# Side-chain replacements in a minibinder against HU-beta

The binder covered a largely helical surface of the bacterial DNA-binding protein HU-beta. The site ran from the end of one helix, through a short loop and along the next helix to the start of a strand, mixing nonpolar patches with polar and charged side chains. Every structure and effect described here was predicted, and none was measured.

Target sequence: MNKAELVEAISTAADLPKVTAARVLDAFTASVTTALQQGNDVSLVGFGTFTVKERAAREGRNPQTGAAIQIAAAKLPGFKPGKGLKDALK

Starting binder, 92 residues: SFEEMADGLVVSEKNVRKAFNKLARELRKKAGGDKSVTAIINMIVGIAKSAAVGLAPNKKASPKDVKALMKKIIRTIESLVDEMVAAKRASQ

Structure prediction before any mutation:
């Protein structure tokens, strides 16, 4: 399922025009992105949680030379499925 | 207006939460009992509140930056709600 197909599904489920459903989807993804950028998880009860974890800067090894290299800090996005979603897939 | 309220806000986690809670209440009135529109309002405002509250304790974000984000979010959400309400009325 691509974005256009998801927009159609939202349009049907919410009884909204496709243009409006597309705006809802865009607002949703932008809002989740902004919340994760701020270090805040987004929990949708009965569905799941969009998560963010910070990975600290650390030292690694160059596999070619064996020399120490610096691995930068990063924000790692993820998703933790909720019980309702897991049960629906059974 | 909610943009003017955001502009005059004393930025804190509590005040940001209060502003978005008030926005959600007023937007739900516009939904007129429509369950789909109400659910969308609750979802989008709730996520936006989390994003804006996250900035309030962030010492790298100034009160001016928090207000700017809030005003942008408010403009977007109000426009979307007005469009949804208009679409529902046109289909009746």
């Amino acid at each position: 399922m691509n974005k256009a197909e998801l927009v159609e599904a939202i349009s049907t489920a919410a009884d909204l025009p496709k243009v409006t459903a597309a705006r809802v989807l865009d607002a949703f993804t932008a809002s989740v992105t902004t919340a994760l950028q701020q270090g805040n998880d987004v929990s949708l009860v009965g569905f799941g949680t969009f998560t963010v974890k910070e990975r600290a800067a650390r030292e690694g090894r160059n596999p070619q030379t064996g020399a120490a290299i610096q691995i930068a800090a990063a924000k790692l996005p993820g998703f933790k499925p909720g019980k309702g979603l897991k049960d629906a897939l059974k | 207006s909610f943009e003017e309220m955001a502009d005059g806000l004393v930025v804190s986690e509590k005040n940001v939460r209060k502003a978005f809670n008030k926005l959600a209440r007023e937007l739900r009135k516009k939904a007129g009992g429509d369950k789909s529109v109400t659910a969308i309002i609750n979802m989008i405002v709730g996520i936006a509140k989390s994003a804006a509250v996250g900035l309030a304790p962030n010492k790298k974000a100034s009160p001016k930056d928090v207000k700017a984000l809030m005003k942008k979010i408010i403009r977007t959400i109000e426009s979307l709600v007005d469009e949804m309400v208009a679409a529902k009325r046109a289909s009746q």

The binder's third helix lay along the target from Ala14 past Phe28 to Asn40, while its fourth helix covered the stretch from Ala14 to Val24. Each trial was made on, and compared with, the best design up to that point, called the template.

## Positions outside the contact surface

Trial 1 combined G8E, V53I and R89K, and predicted binding was reduced. The original residues, in the binder's first, third and fourth helices, had no steady contact with the target, and the variant could not be placed reliably. The contacts did not explain the loss, and no single replacement could be blamed.

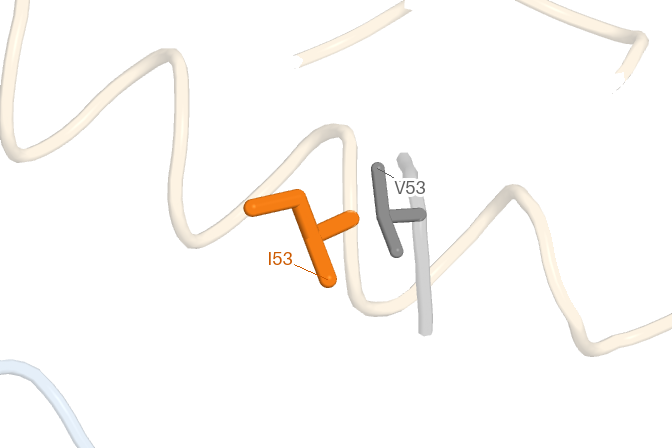
V53I is shown with the old side chain gray and the new one orange; target residues, blue in close-ups, are too distant to appear here. Throughout, dashed lines are the polar contacts of just the one model drawn; the description keeps to bonds found in a majority of the models.

## The fourth helix over target Leu16, Arg23 and Val24

In trial 2, L80H was expected to hurt. Binder Leu80 had rested against target Arg23 and Val24, where a leucine can cover both the hydrocarbon stem of the arginine and the methyl groups of the valine. With histidine, no dependable binding arrangement emerged. Its flat, polar ring probably suited this greasy patch less well.

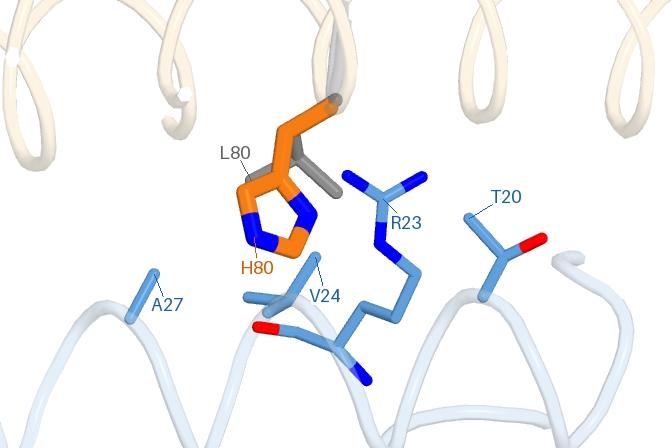
L80H is overlaid on the template's pose beside target Thr20, Arg23, Val24 and Ala27.

Trial 3 put L80Q at the same position and was predicted to be deleterious. Leucine's packing against target Arg23 and Val24 gave way to an uncertain complex. Glutamine is more flexible than histidine, so the shared result pointed toward lost hydrophobic surface more than ring shape.

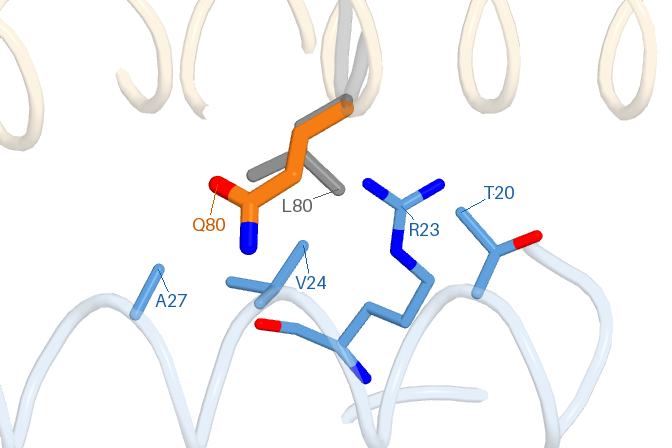
L80Q is laid onto the template's pose, with target Thr20, Arg23, Val24 and Ala27.

One helical turn along, M84L in trial 4 reduced predicted binding. Binder Met84 had touched Leu16 in the target's loop, whereas the leucine variant had no clear placement. Both side chains are nonpolar, so the reach and flexibility of unbranched methionine may have mattered.

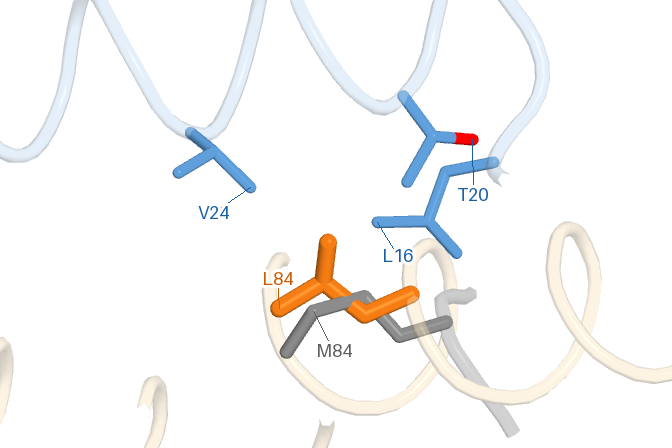
M84L is superimposed on the template's pose near target Leu16, Thr20 and Val24.

## The end of the third helix

Trial 5, P57K, was predicted to be highly advantageous. Neither proline nor lysine made a steady target contact from this position, but binder Ser50 gained a hydrogen bond to target Asn40 alongside its existing backbone bond. Proline restricts the backbone and lacks an amide hydrogen, so its removal may have let the helix end settle more favorably. This variant became the template.

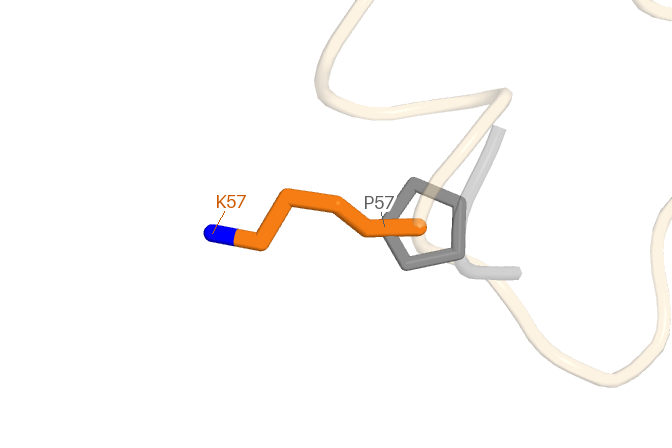
P57K is shown with no target residue near enough to be drawn.

## Contacts around the target's loops

Trial 6 repeated M84L, now alongside Lys57, and predicted binding was sharply reduced. Binder Met84 had again been lying against target Leu16, and again the leucine variant lacked a reliable fit. The preference for methionine thus held on both templates.

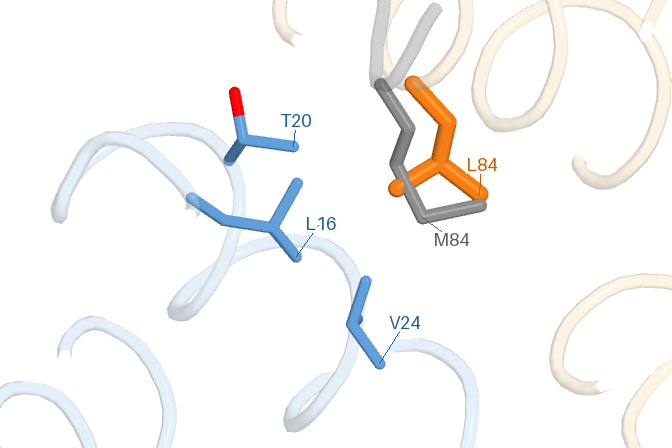
M84L appears with target Leu16, Thr20 and Val24.

Together, S50Y, A51V and E83L in trial 7 were predicted to be severely damaging. In the template, Ser50 hydrogen-bonded to target Asn40, Ala51 sat against Thr34 and Ala35, and Glu83 made a hydrogen bond to Thr20 and a salt bridge with Arg23. The variant's position on the target was unresolved. Added bulk on the third helix and lost charge on the fourth were both plausible causes, but could not be separated.

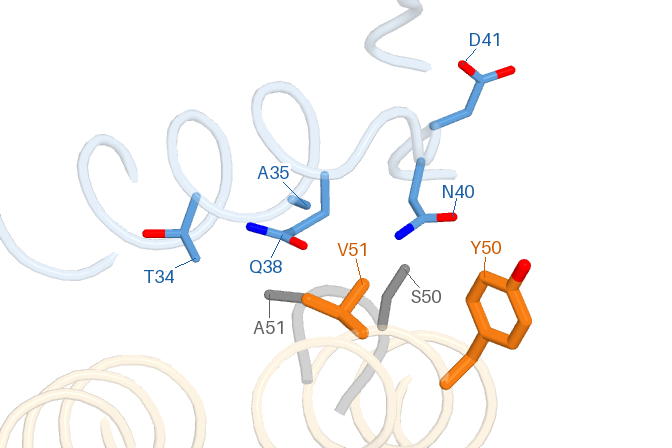
A51V and S50Y are shown with target Thr34, Ala35, Gln38, Asn40 and Asp41.

K88H, in trial 8, was expected to hurt greatly. Binder Lys88 had hydrogen-bonded to the backbone of target Ala14 and Asp15 while leaning on Leu16. A lysine's charged tip suits the exposed carbonyls where a helix ends. Histidine, shorter and mostly neutral, probably could not do the same, and it yielded no trustworthy complex.

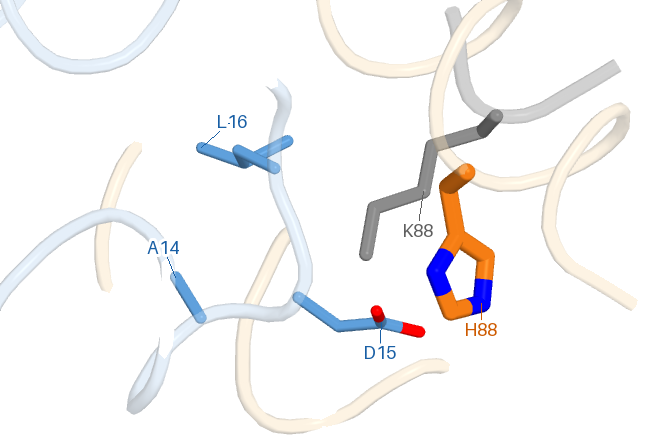
K88H is drawn beside target Ala14, Asp15 and Leu16.

Trial 9 introduced E83Y, which was predicted to be strongly deleterious. Binder Glu83 had touched and hydrogen-bonded to target Thr20 while pairing with Arg23. The tyrosine variant could not be positioned with confidence, plausibly because a bulky neutral ring cannot supply that salt bridge, despite its hydroxyl.

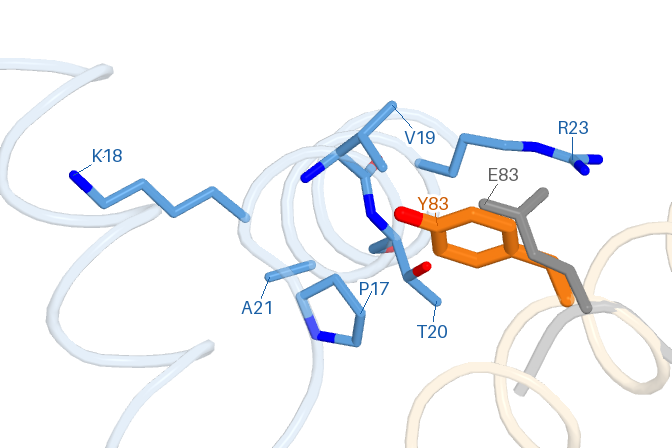
E83Y is overlaid on the template's pose among target residues including Pro17, Val19, Thr20 and Arg23.

With S36Y in trial 10, predicted binding was reduced. Binder Ser36 had touched target Ala14, and tyrosine reached Ala13 as well. Farther along the helix, however, binder Ser50 lost its added hydrogen bond to target Asn40. The larger ring may have shifted the helix, gaining local contact at a cost elsewhere.

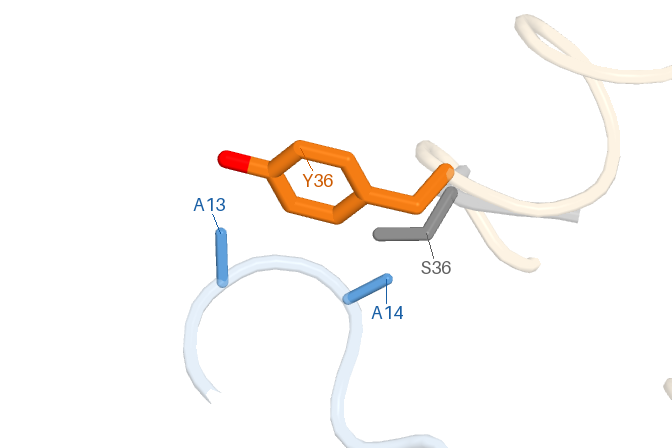
S36Y is shown next to target Ala13 and Ala14.

## The third helix over target Phe28 and Gln38

Trial 11, I47A, was predicted to be beneficial. Binder Ile47 had contacted target Phe28, Ser31, Val32 and Val42, of which alanine kept only Phe28 and Ser31. Nearby, binder Ile44 traded target Phe28 for Val24, Ser50 exchanged its added bond to target Asn40 for one to the Asp41 backbone, and Lys57 gained a hydrogen bond to Asn40. The small, helix-favoring alanine seemed to let the helix reseat against the target's loop. I47A joined P57K in the template.

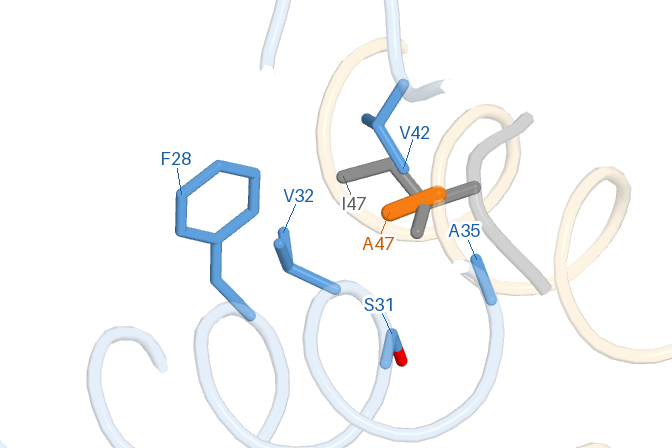
I47A appears with target Phe28, Ser31, Val32, Ala35 and Val42.

L55Y left predicted binding essentially unchanged in trial 12. Tyrosine lay against target Gln38 as leucine had, while binder Ile44 regained target Phe28 and binder Ala47 lost target Ser31. This edge of the site apparently had room for a ring without rewarding it, and the template kept Leu55.

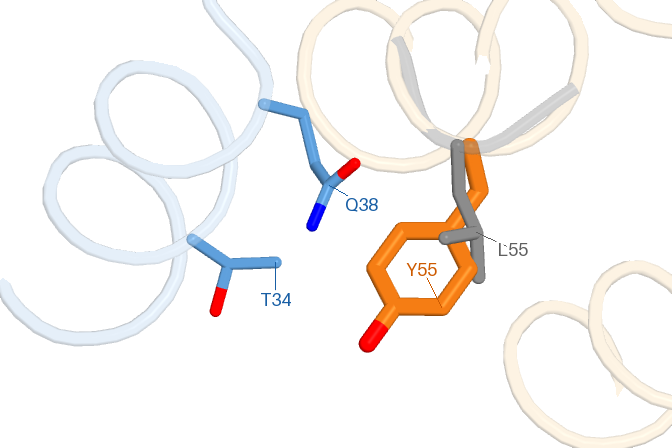
L55Y is drawn with target Thr34 and Gln38.

## The fourth helix beside target Thr20 and Arg23

In trial 13, L80T was predicted to be very damaging. Threonine kept leucine's contact with target Val24 but no longer reached Arg23. It is shorter, more polar and less suited to a helix. As with histidine and glutamine, the result suggested a need for a sizeable nonpolar side chain here.

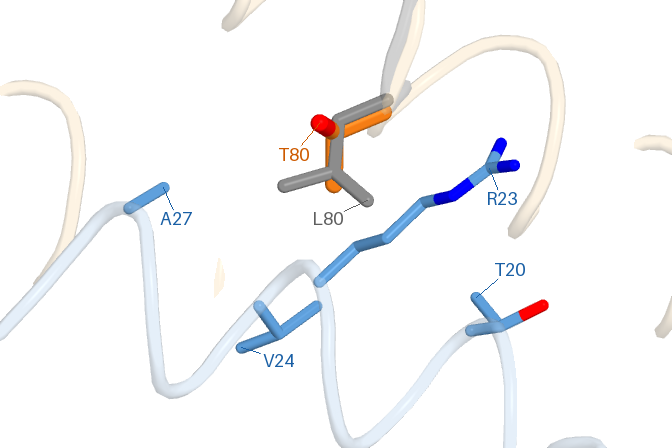
L80T is shown with target Thr20, Arg23, Val24 and Ala27.

Predicted binding was greatly reduced by E83W in trial 14. Tryptophan offered ample surface but no carboxylate to engage target Thr20 and Arg23, and no convincing bound arrangement was found. Taken with tyrosine, it implied that aromatic bulk could not stand in for glutamate's polar interactions.

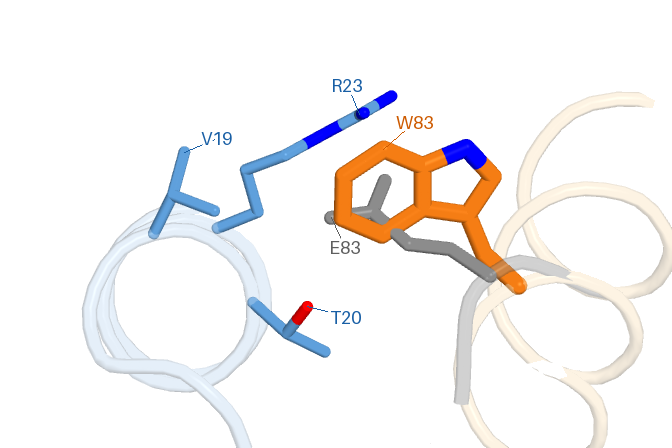
E83W appears beside target Val19, Thr20 and Arg23.

## The third helix and its surroundings

Trial 15 combined A47G, V53L and A87L, a set expected to hurt badly. Binder Ala47 had rested on target Phe28 and Ser31, Val53 had only grazed Asn40, and Ala87 had met Pro17. The variant's contacts were too uncertain to read. Glycine may have loosened the helix, or Leu87 may have crowded the target's loop, but neither was tested alone.

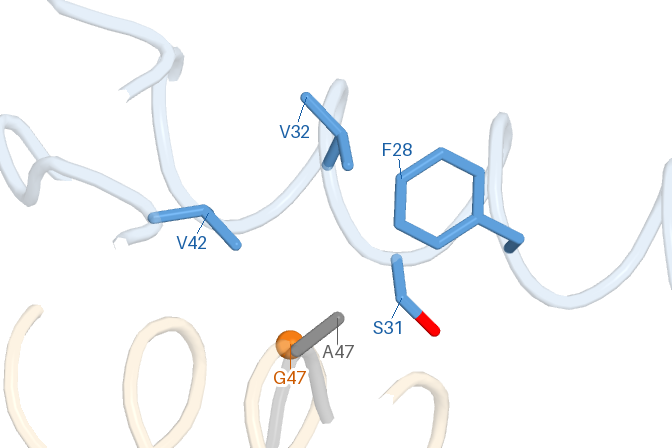
A47G is drawn with target Phe28, Ser31, Val32 and Val42.

Trial 16 combined I44L, L55A and A61M, and predicted binding was improved. Where binder Ile44 had touched target Val24 and Ala27, leucine touched Ala27 and Phe28. Binder Ala55 kept the contact with target Gln38, which Met61 now brushed from a loop position that had made no steady contact. Binder Ala47 lost target Ser31. Leucine's fit against the aromatic ring may have helped, though the gain could be assigned only to the set. All three entered the template.

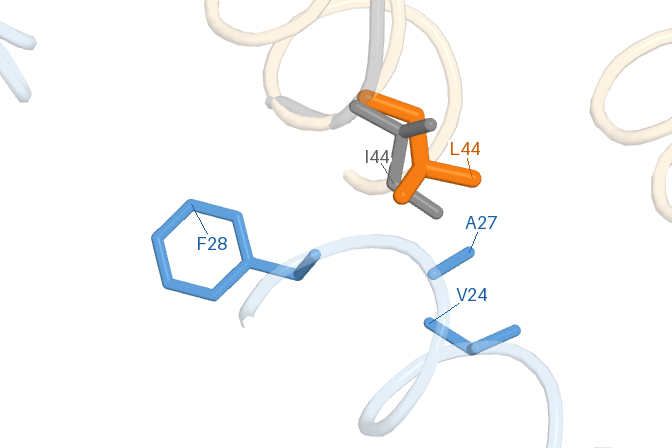
I44L is shown with target Val24, Ala27 and Phe28.

In trial 17, A47P, A51Y and E83D were predicted to be highly deleterious. Binder Pro47 touched target Ser31, Val32 and Val42 as well as Phe28, and Tyr51 kept target Thr34 but swapped Ala35 for Gln38. The shorter Asp83 retained the salt bridge with target Arg23 while losing its packing there and all contact with Thr20. Binder Ala55 and Asn58 also parted from target Gln38, and binder Leu69 from Thr34. Proline may have distorted the helix, tyrosine may have displaced its neighbors, and aspartate may have lacked reach, but their shares remained unknown.

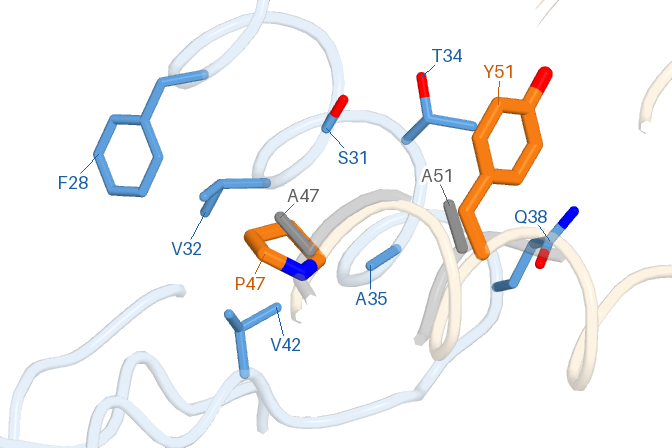
A47P and A51Y appear among target residues including Phe28, Ser31, Thr34, Ala35 and Gln38.

## The whole interface

The best design was the template from trial 16, carrying I44L, I47A, L55A, P57K and A61M. Its predicted binding was much improved over the start, and its interface was modelled with confidence.

Final binder: SFEEMADGLVVSEKNVRKAFNKLARELRKKAGGDKSVTAIINMLVGAAKSAAVGAAKNKKMSPKDVKALMKKIIRTIESLVDEMVAAKRASQ

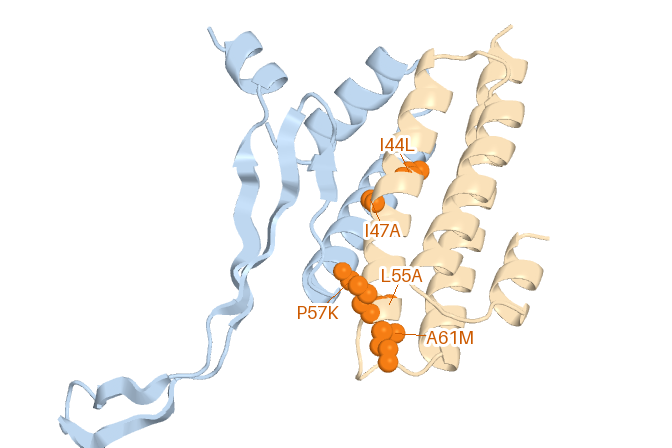
The final complex is shown with the target pale blue, the binder pale orange and side chains that differ from the start as orange spheres.

On the binder's fourth helix, the predictions favored keeping the original chemistry: nonpolar Leu80 against target Arg23 and Val24, acidic Glu83 spanning Thr20 and Arg23, flexible Met84 on Leu16, and long, positive Lys88 at the backbone of Ala14 and Asp15. They disfavored polar replacements at 80, aromatics at 83, leucine at 84 and histidine at 88.

On the third helix, they favored modest nonpolar side chains over the target's Val24 to Phe28 patch, supplied by Ile40, Met43, Leu44 and Ala47, although leucine was supported only as part of a set. Small Ser50 and Ala51 accompanied the best predicted fit near target Asn40, and lysine was preferred to proline at 57. Position 55 accepted different sizes. Tyrosine at 36 was disfavored, as were combinations containing glycine or proline at 47 or added bulk at 50, 51 or 87. Overall, the predictions favored compact packing that preserved the hydrogen bonds at both ends of the site.